# DUF1827 family protein from Latilactobacillus: a minibinder, mutation by mutation

Target, which may be one domain of the full protein: MRLINITNSYHRLVTQQLATTKADYVSVYSLGKTTVLFTRSSKTREILLKNDKRHIQQAEIDFVLKELVDIDSTDDVEILNDGSLVEITIPTPSTTAS

Starting design, a minibinder of 85 residues: SEEEEFELILAGFEIRQMVRRGDPDDEIIKRIEKLVKSAKSKKDFKVLLKQFKFASKFFAKHKISKRLKRVFKKIFKKVEKKVNQ

In silico complex, binder last:
């Protein structure tokens, strides 16, 4: 499996997402026929997987978590799966206050 | 079009992020109402209905206020009627 960055093909949607969610970073990838939206903010990192023709597979979820977020055992991962649409939310680690 | 459908899906995503952030109920309701107003065709309302079904699963997990739940339920019914006209 391989993520191909297609953010430029979605520039209008990316600009809108940045403004409306107050995100630091928004990118769009293709993973075969699955579209992947990554949104990073100071509070969360969000991944949305969408496939119009079939259910999102667990292997796709595992792959994007590894490639985009590099999670470890201490991360709280929330997954909302509705078959052809999956939303993954990971809290951004807080900076140590001093 | 595919891009138009994705725009509606991303608007639904924005609303869920507002809930996660703890935005005020009034702001979340305004955004939901704006999303419904942007739908113009029966196809748009069908996409929106799928997004509202997804949002229902989200709201069940996130313990939203009784007020937001009541307002969402009313808006959901309006969207269902538009799809079925």
């Amino acid at each position: 499996m391989r993520l191909i960055n297609i953010t430029n093909s979605y520039h209008r949607l990316v600009t809108q997402q940045l403004a409306t969610t107050k995100a630091d970073y928004v990118s769009v990838y293709s993973l075969g026929k699955t579209t992947v939206l990554f949104t990073r903010s100071s509070k969360t990192r969000e991944i949305l997987l969408k496939n119009d023709k079939r259910h999102i597979q667990q292997a796709e979820i595992d792959f994007v978590l590894k490639e985009l977020v590099d999670i470890d055992s201490t991360d709280d991962v929330e997954i909302l799966n509705d078959g052809s649409l999956v939303e993954i939310t990971i809290p951004t680690p807080s900076t140590t206050a001093s | 079009s595919e891009e138009e459908e994705f725009e509606l899906i991303l608007a639904g995503f924005e609303i869920r992020q507002m809930v996660r952030r703890g935005d005020p109920d009034d702001e979340i309701i305004k955004r939901i109402e704006k999303l419904v107003k942007s739908a113009k065709s029966k196809k748009d309302f069908k996409v929106l209905l799928k997004q509202f079904k997804f949002a229902s699963k989200f709201f069940a997990k996130h313990k939203i206020s009784k007020r937001l739940k009541r307002v969402f339920k009313k808006i959901f019914k309006k969207v269902e009627k538009k799809v079925n006209q």

Whether a mutation strengthens, weakens or leaves binding unchanged was judged by computation, and the structures are computed too; nothing here was measured.

## Glu3→Ile + Arg20→Glu

Both mutations are in the binder's first helix. In the starting design, which is the first running best, Glu3 forms a salt bridge with target Arg12. Arg20 forms salt bridges with target Glu46, Glu78 and Glu87, and also hydrogen-bonds to and packs against target Thr89. What happens to predicted binding when Glu3 becomes a greasy residue and Arg20 becomes an acid?

Result: The double mutant is expected to reduce affinity by a large margin, so the starting design remains the running best. The model finds no reliable placement for either new side chain. A likely reason is charge: Glu20 would bring a negative charge towards three target acids, while Ile3 cannot pair with Arg12. The two effects cannot be separated here.

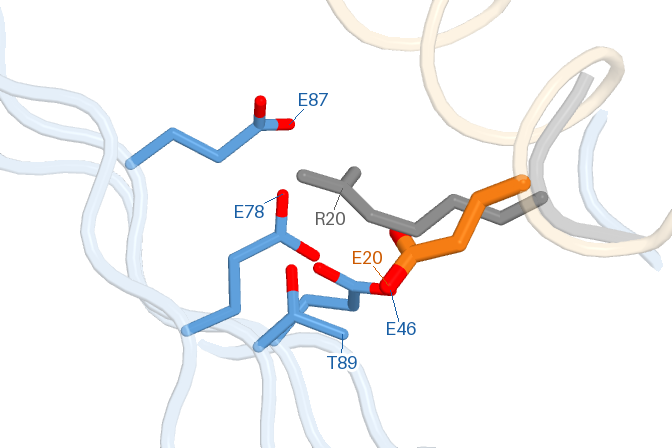
Arg20→Glu, laid onto the earlier design's pose, with the old side chain in gray, the new one in orange and target residues Glu46, Glu78, Glu87 and Thr89 in blue. Only one of the repeated predictions is pictured each time, with dashes for its possible hydrogen bonds; the text goes by what most predictions agree on, which may be fewer bonds.

## Arg20→Met

Here Arg20 changes alone. It starts from the same contacts: salt bridges to target Glu46, Glu78 and Glu87, plus the hydrogen bond and packing at Thr89. Can a long, uncharged side chain take over from a long, charged one?

Result: The mutation is computed to be unfavorable, and the running best is unchanged. Met20 has no dependable predicted position. Methionine keeps much of the length but none of the positive charge, which probably matters beside so many acids.

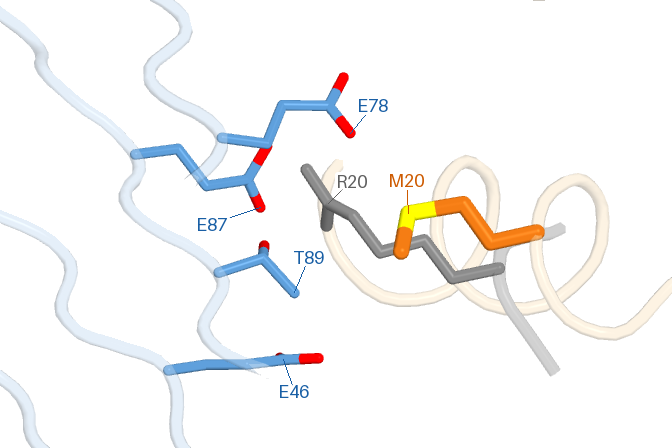
Arg20→Met, with target residues Glu46, Glu78, Glu87 and Thr89.

## Arg16→Ser

Arg16 lies one helical turn before Arg20. It packs against target Glu87, a strand residue, and forms a salt bridge with it. How does the design fare with a small, neutral serine in its place?

Result: This design ranks worse by prediction and is not carried forward. The new serine's contacts cannot be read with confidence. Serine is too short and carries no charge to replace the salt bridge, which is the simplest inference for the loss.

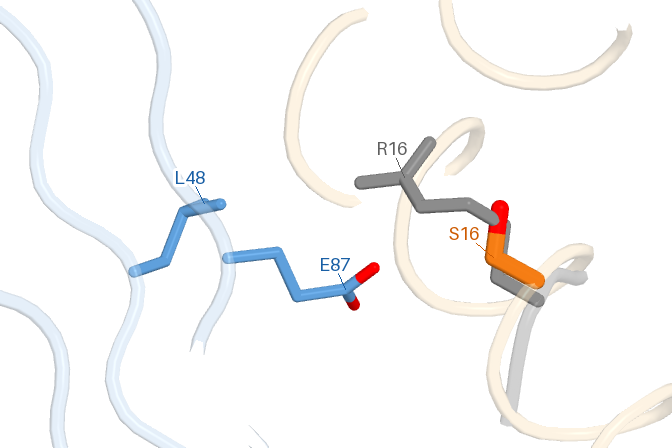
Arg16→Ser, laid onto the earlier design's pose, with target residues Leu48 and Glu87.

## Arg20→Thr

Position 20 comes up again, still holding the arginine that pairs with target Glu46, Glu78 and Glu87 and also meets Thr89. Would a compact, polar threonine serve at this site?

Result: Threonine is predicted to be damaging, and the running best stays as it was. No trustworthy pose emerges for the new residue. Like methionine, threonine lacks the positive charge, and it is shorter as well; either shortfall could contribute.

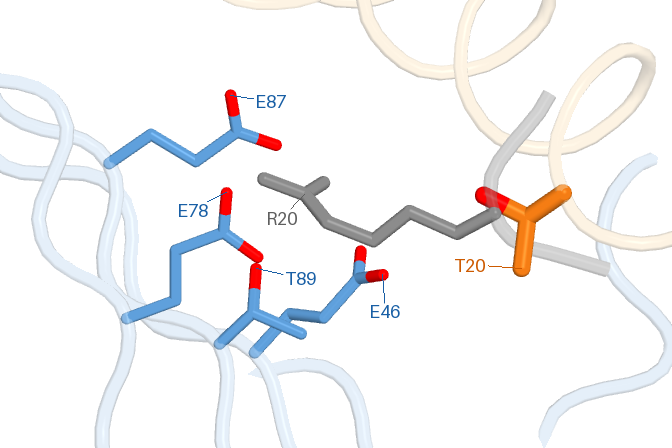
Arg20→Thr, with target residues Glu46, Glu78, Glu87 and Thr89.

## Arg21→Asn

Arg21 is next to Arg20 in sequence, but its contacts are quite different: it only grazes target Thr20 and Thr21, both in a helix. Does predicted binding depend on this arginine?

Result: The mutation is predicted to be tolerated, with binding about the same. It is not carried forward. Asn21 makes only a slight contact with target Lys43. Since the original residue did little at the interface, there was probably little to lose.

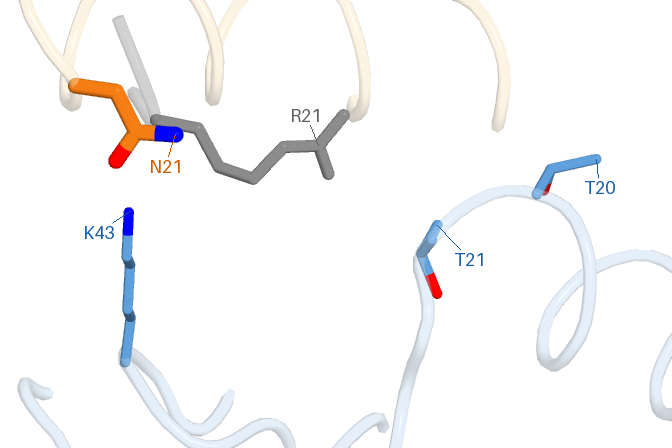
Arg21→Asn, with target residues Thr20, Thr21 and Lys43.

## Arg21→Ala + Phe54→Glu

This design trims Arg21, with its light touch on target Thr20 and Thr21, and also changes Phe54 in the binder's third helix. Phe54 packs against target Leu80, Asp82, Leu85 and Glu87. What does the pair do to the interface?

Result: The pair is expected to make a much weaker binder, and the running best holds. Neither new side chain has a settled predicted pose. A charged glutamate is a poor substitute for phenylalanine against leucines, and it sits near target acids, so Phe54→Glu is the likelier culprit. That remains an inference, because neither mutation was tried alone.

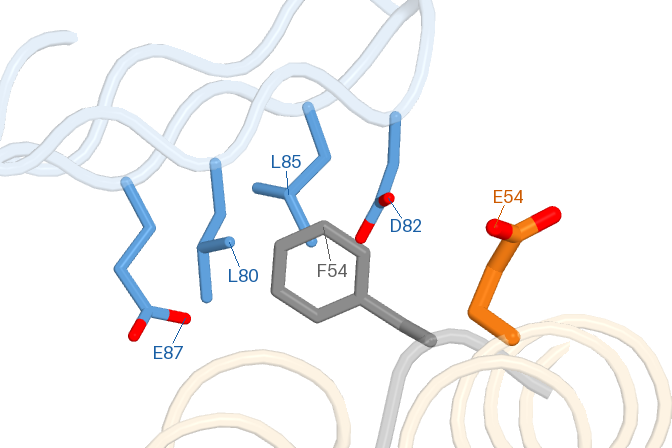
Phe54→Glu, with target residues Leu80, Asp82, Leu85 and Glu87.

## Glu5→Lys + Arg20→Asp

Glu5, in the first helix, lies close to target Asp52, a pairing of like charges. Arg20 still holds its salt bridges to target Glu46, Glu78 and Glu87 and its contacts with Thr89. What is the net effect of reversing the charge at both positions?

Result: This design ranks far worse by prediction, and the running best stays put. Neither replacement can be placed with assurance. Asp20 puts a negative charge where the target is already acidic, which plausibly outweighs any relief at position 5. The value of Glu5→Lys by itself stays unknown.

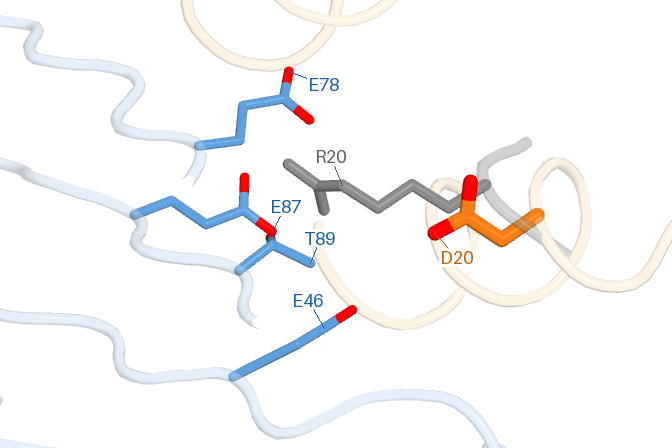
Arg20→Asp, with target residues Glu46, Glu78, Glu87 and Thr89.

## Lys61→Tyr

Lys61 is near the end of the third helix, where its side chain hydrogen-bonds to the backbone of target Ile79. Can an aromatic residue stand in for this lysine?

Result: Predicted binding is essentially unchanged, and the running best keeps Lys61. Tyr61 now packs against target Glu78. One contact seems to have been exchanged for another of similar worth.

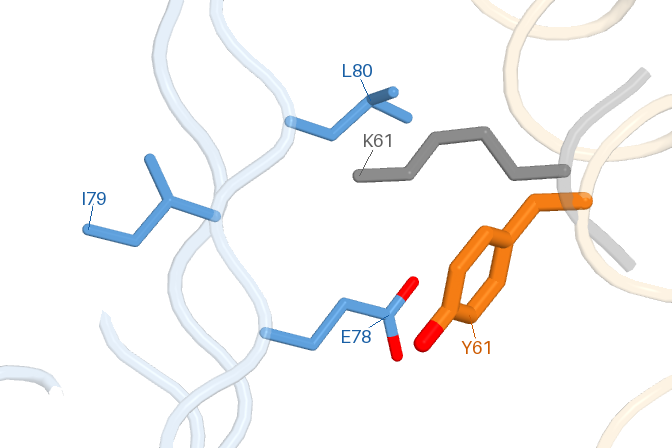
Lys61→Tyr, with target residues Glu78, Ile79 and Leu80.

## Phe6→Gln

Phe6, early in the first helix, packs against target Tyr10, Leu13, Thr35 and Lys50. How does a polar, non-aromatic side chain fare in that setting?

Result: The mutation is expected to reduce affinity, and it is set aside. Gln6 gets no firm predicted placement. Glutamine is less hydrophobic than phenylalanine, so it probably gains less from being packed beside Tyr10 and Leu13.

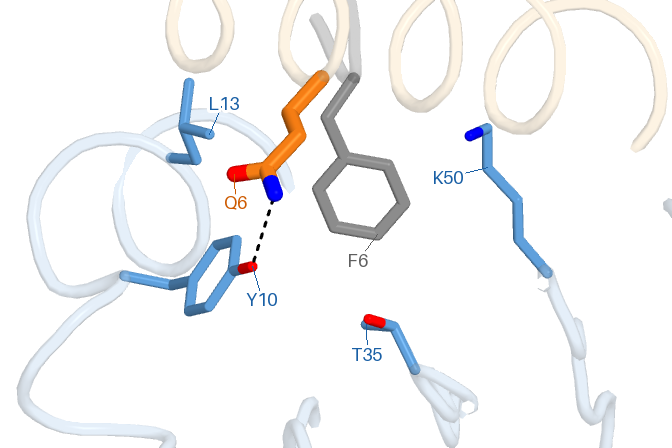
Phe6→Gln, with target residues Tyr10, Leu13, Thr35 and Lys50.

## Phe58→Leu

Phe58 is in the third helix, one turn after Phe54, and packs against target Leu80. What does swapping this aromatic ring for a smaller hydrophobic side chain do?

Result: The mutation is predicted to be advantageous, and the design with Leu58 becomes the running best. Leu58 itself touches target Glu78 and Leu80 only lightly. Its neighbors gain instead: Phe54 now packs on target Asn81, and Lys61 on Glu78. Perhaps the smaller residue lets them settle better, though the contacts do not prove it.

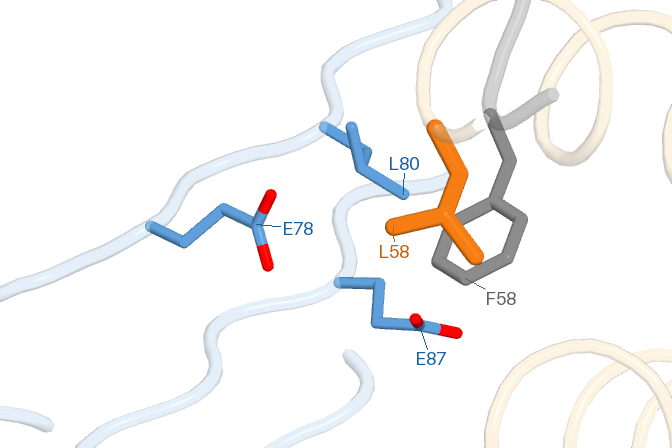
Phe58→Leu, with target residues Glu78, Leu80 and Glu87.

## Arg21→Lys

In the new running best, Arg21 has no steady contact with the target. Does it matter which positively charged residue sits here?

Result: The change is computed to be neutral, and Arg21 is retained. Lys21 has no steady target contact either. Elsewhere, Ile9 gains packing on target Leu48, while packing is lost between Glu7 and Leu13, Arg16 and Glu87, and Phe54 and Val86. With charge preserved and no contact at stake, a flat outcome is unsurprising.

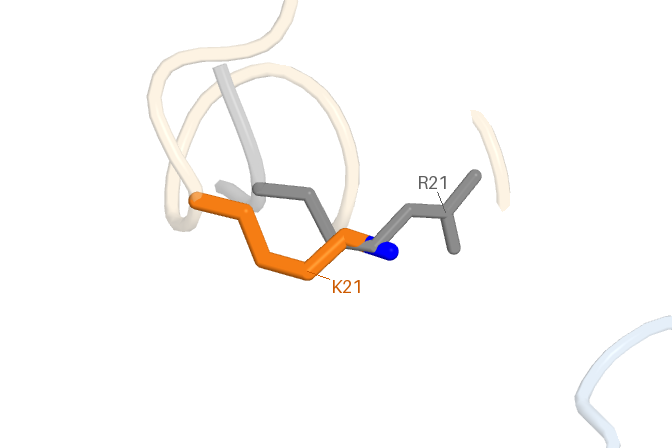
Arg21→Lys, where no target residue is close enough to be drawn.

## Arg20→Tyr

In the running best, Arg20 forms salt bridges with target Glu78 and Glu87 and both hydrogen-bonds to and packs on Thr89. Can a large aromatic residue hold this position?

Result: Tyrosine is expected to give a weaker binder, so Arg20 stays. Tyr20 does find partners, packing on target Thr44 and Thr89, but the salt bridges are gone. Packing between Phe54 and target Val86, and between Lys61 and target Glu78, also disappears. Size alone does not appear to make up for the missing positive charge.

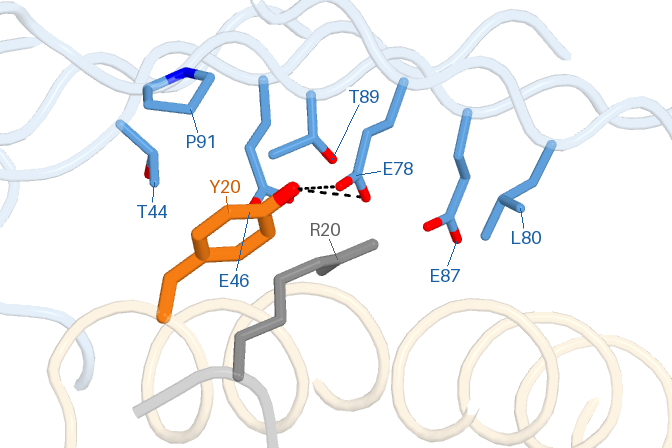
Arg20→Tyr, with target residues Thr44, Glu46, Glu78, Leu80, Glu87, Thr89 and Pro91.

## Gln51→Phe

Gln51, in the third helix, makes only slight contact with target Leu85. What does a big hydrophobic side chain bring to this spot?

Result: The mutation is predicted to be strongly damaging, and the running best is kept. Phe51 has no steady target contact. Some contacts appear elsewhere: Glu3 hydrogen-bonds to the backbone of target Leu13, Phe6 packs on Leu48 and Ile9 on Leu85. Others vanish: Arg16 no longer packs on target Glu87, and the binder's Lys50 loses Asp82 and Ser84. These mixed shifts do not clearly account for so large a drop.

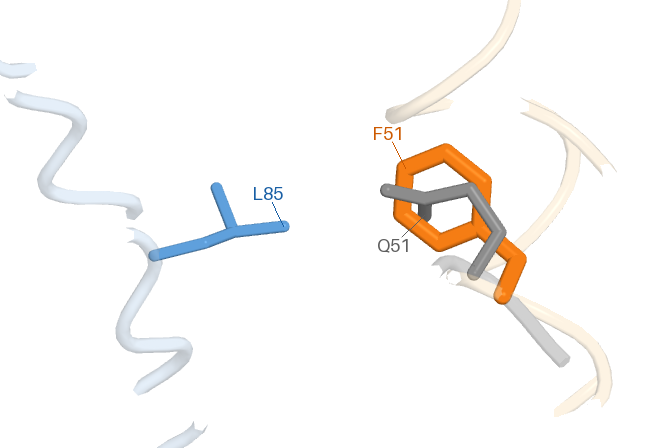
Gln51→Phe, with target residue Leu85.

## Glu14→Gln + Ala55→Ser

Glu14, in the first helix, lightly touches target Thr20. Ala55, in the third helix, has no steady target contact. How does the design respond when one loses its charge and the other gains a hydroxyl group?

Result: The pair is computed to be favorable, and both mutations enter the running best. Gln14 hydrogen-bonds to target Gln17 and Thr20 and packs on Thr20 and Thr21. Ser55 still makes no steady contact. Elsewhere, the binder's Gln17 hydrogen-bonds to the target's Gln17 and Lys57 forms a salt bridge with Asp82, while the binder's Lys50 loses its contacts with Asp82, Ser84 and Leu85. A neutral, polar side chain suits this polar patch, but the contribution of Ala55→Ser was never isolated.

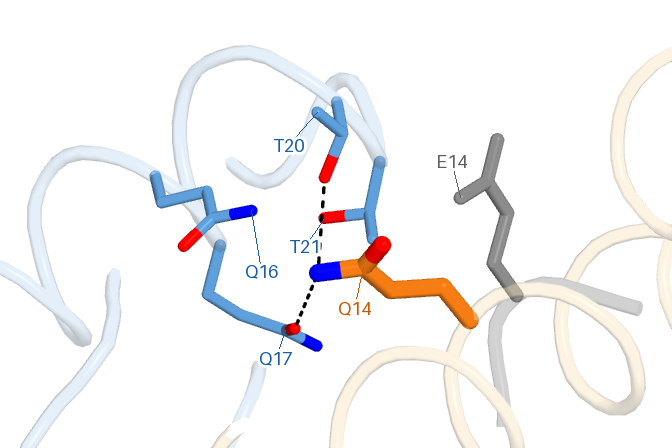
Glu14→Gln, with target residues Gln16, Gln17, Thr20 and Thr21.

## His62→Lys

His62 is in the loop just after the third helix, where it hydrogen-bonds to and packs against target Glu78. What does a lysine do in its place?

Result: This design ranks better by prediction and becomes the running best. Lys62 forms a salt bridge with target Glu78, though Leu58 no longer packs on Leu80. A firmly positive side chain facing an acid is the likely source of the gain.

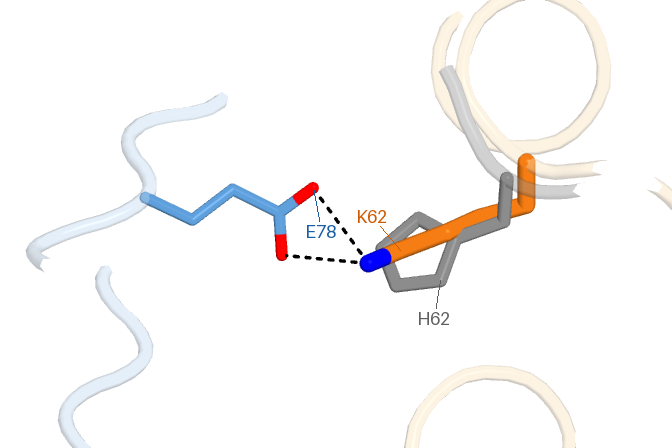
His62→Lys, with target residue Glu78.

## Phe6→Trp + Arg16→Asp

Phe6 packs on target Tyr10, Leu13, Thr35 and Lys50, while Arg16 packs on target Glu87 and forms a salt bridge with it. What comes of enlarging the aromatic residue while reversing the charge at position 16?

Result: The double mutant is expected to be a far weaker binder, and the running best stands. Trp6 packs on target Leu13, Thr35, Leu48 and Lys50, but not on Tyr10. Asp16 lies against Glu87, like charge beside like charge. The binder's Gln17 gains a hydrogen bond to Thr89 and its Lys50 one to Ser84, but Glu3 loses its salt bridge with Arg12, Arg20 loses its salt bridge with Glu46, and Phe13 loses packing on Leu37. The charge clash is a plausible cause, but the tryptophan's share is unresolved.

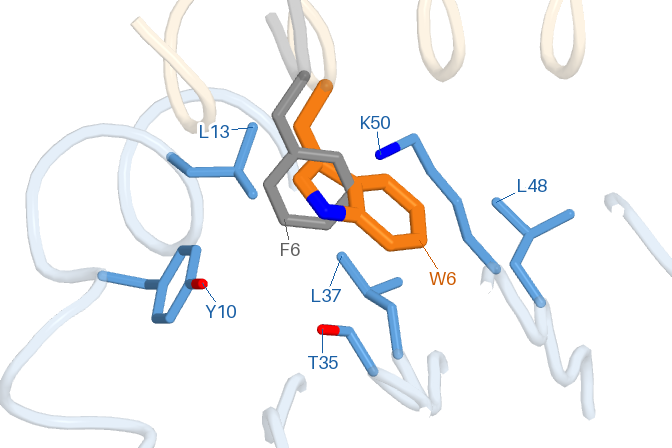
Phe6→Trp, with target residues Tyr10, Leu13, Thr35, Leu37, Leu48 and Lys50.

## The final design

The overall best design carries Glu14→Gln, Ala55→Ser, Phe58→Leu and His62→Lys, and it is predicted to bind far better than the starting design.

Final design: SEEEEFELILAGFQIRQMVRRGDPDDEIIKRIEKLVKSAKSKKDFKVLLKQFKFSSKLFAKKKISKRLKRVFKKIFKKVEKKVNQ

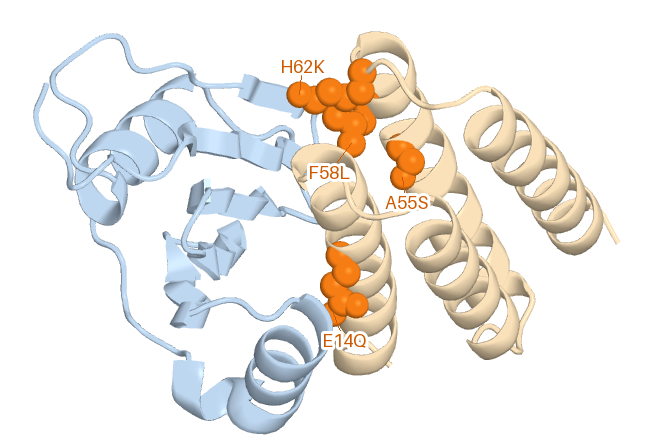
The whole final complex, with the target in pale blue, the binder in pale orange and the side chains that differ from the start as orange spheres.

## What this target wants from a binder

The predictions favor positive charge opposite the target's acidic strand residues. Position 20 is the clearest case: methionine, threonine and tyrosine each rank worse alone, and the two designs with an acid there, each carrying a second mutation, rank far worse. Arginine is the side chain to keep. Position 16 also favors arginine, which pairs with target Glu87; serine ranks worse alone, and aspartate appears only in a poor double mutant. At position 62, lysine facing target Glu78 is favored over histidine.

Hydrophobic side chains are favored where the target offers a greasier surface. Phe6 packs around Tyr10 and Leu13, and glutamine there is predicted to be worse; tryptophan was tried only alongside another mutation, so it remains open. Phe54 packs near Leu80 and Leu85, and glutamate looks unwise there, although that evidence also comes from a pair. Bigger is not always better: leucine is favored over phenylalanine at position 58, and phenylalanine at position 51 is predicted to be strongly damaging.

Near target Gln17, Thr20 and Thr21, a neutral polar residue such as Gln14 looks promising, with the caveat that it arrived together with Ser55. Position 21 tolerates asparagine or lysine, and position 61 accepts tyrosine in place of lysine, so these sites offer freedom more than gain.

Above all, the predictions advise against placing acids beside target Glu46, Glu78 and Glu87. Glu3 and Glu5 were changed only in combination with Arg20, so their own worth is still an open question.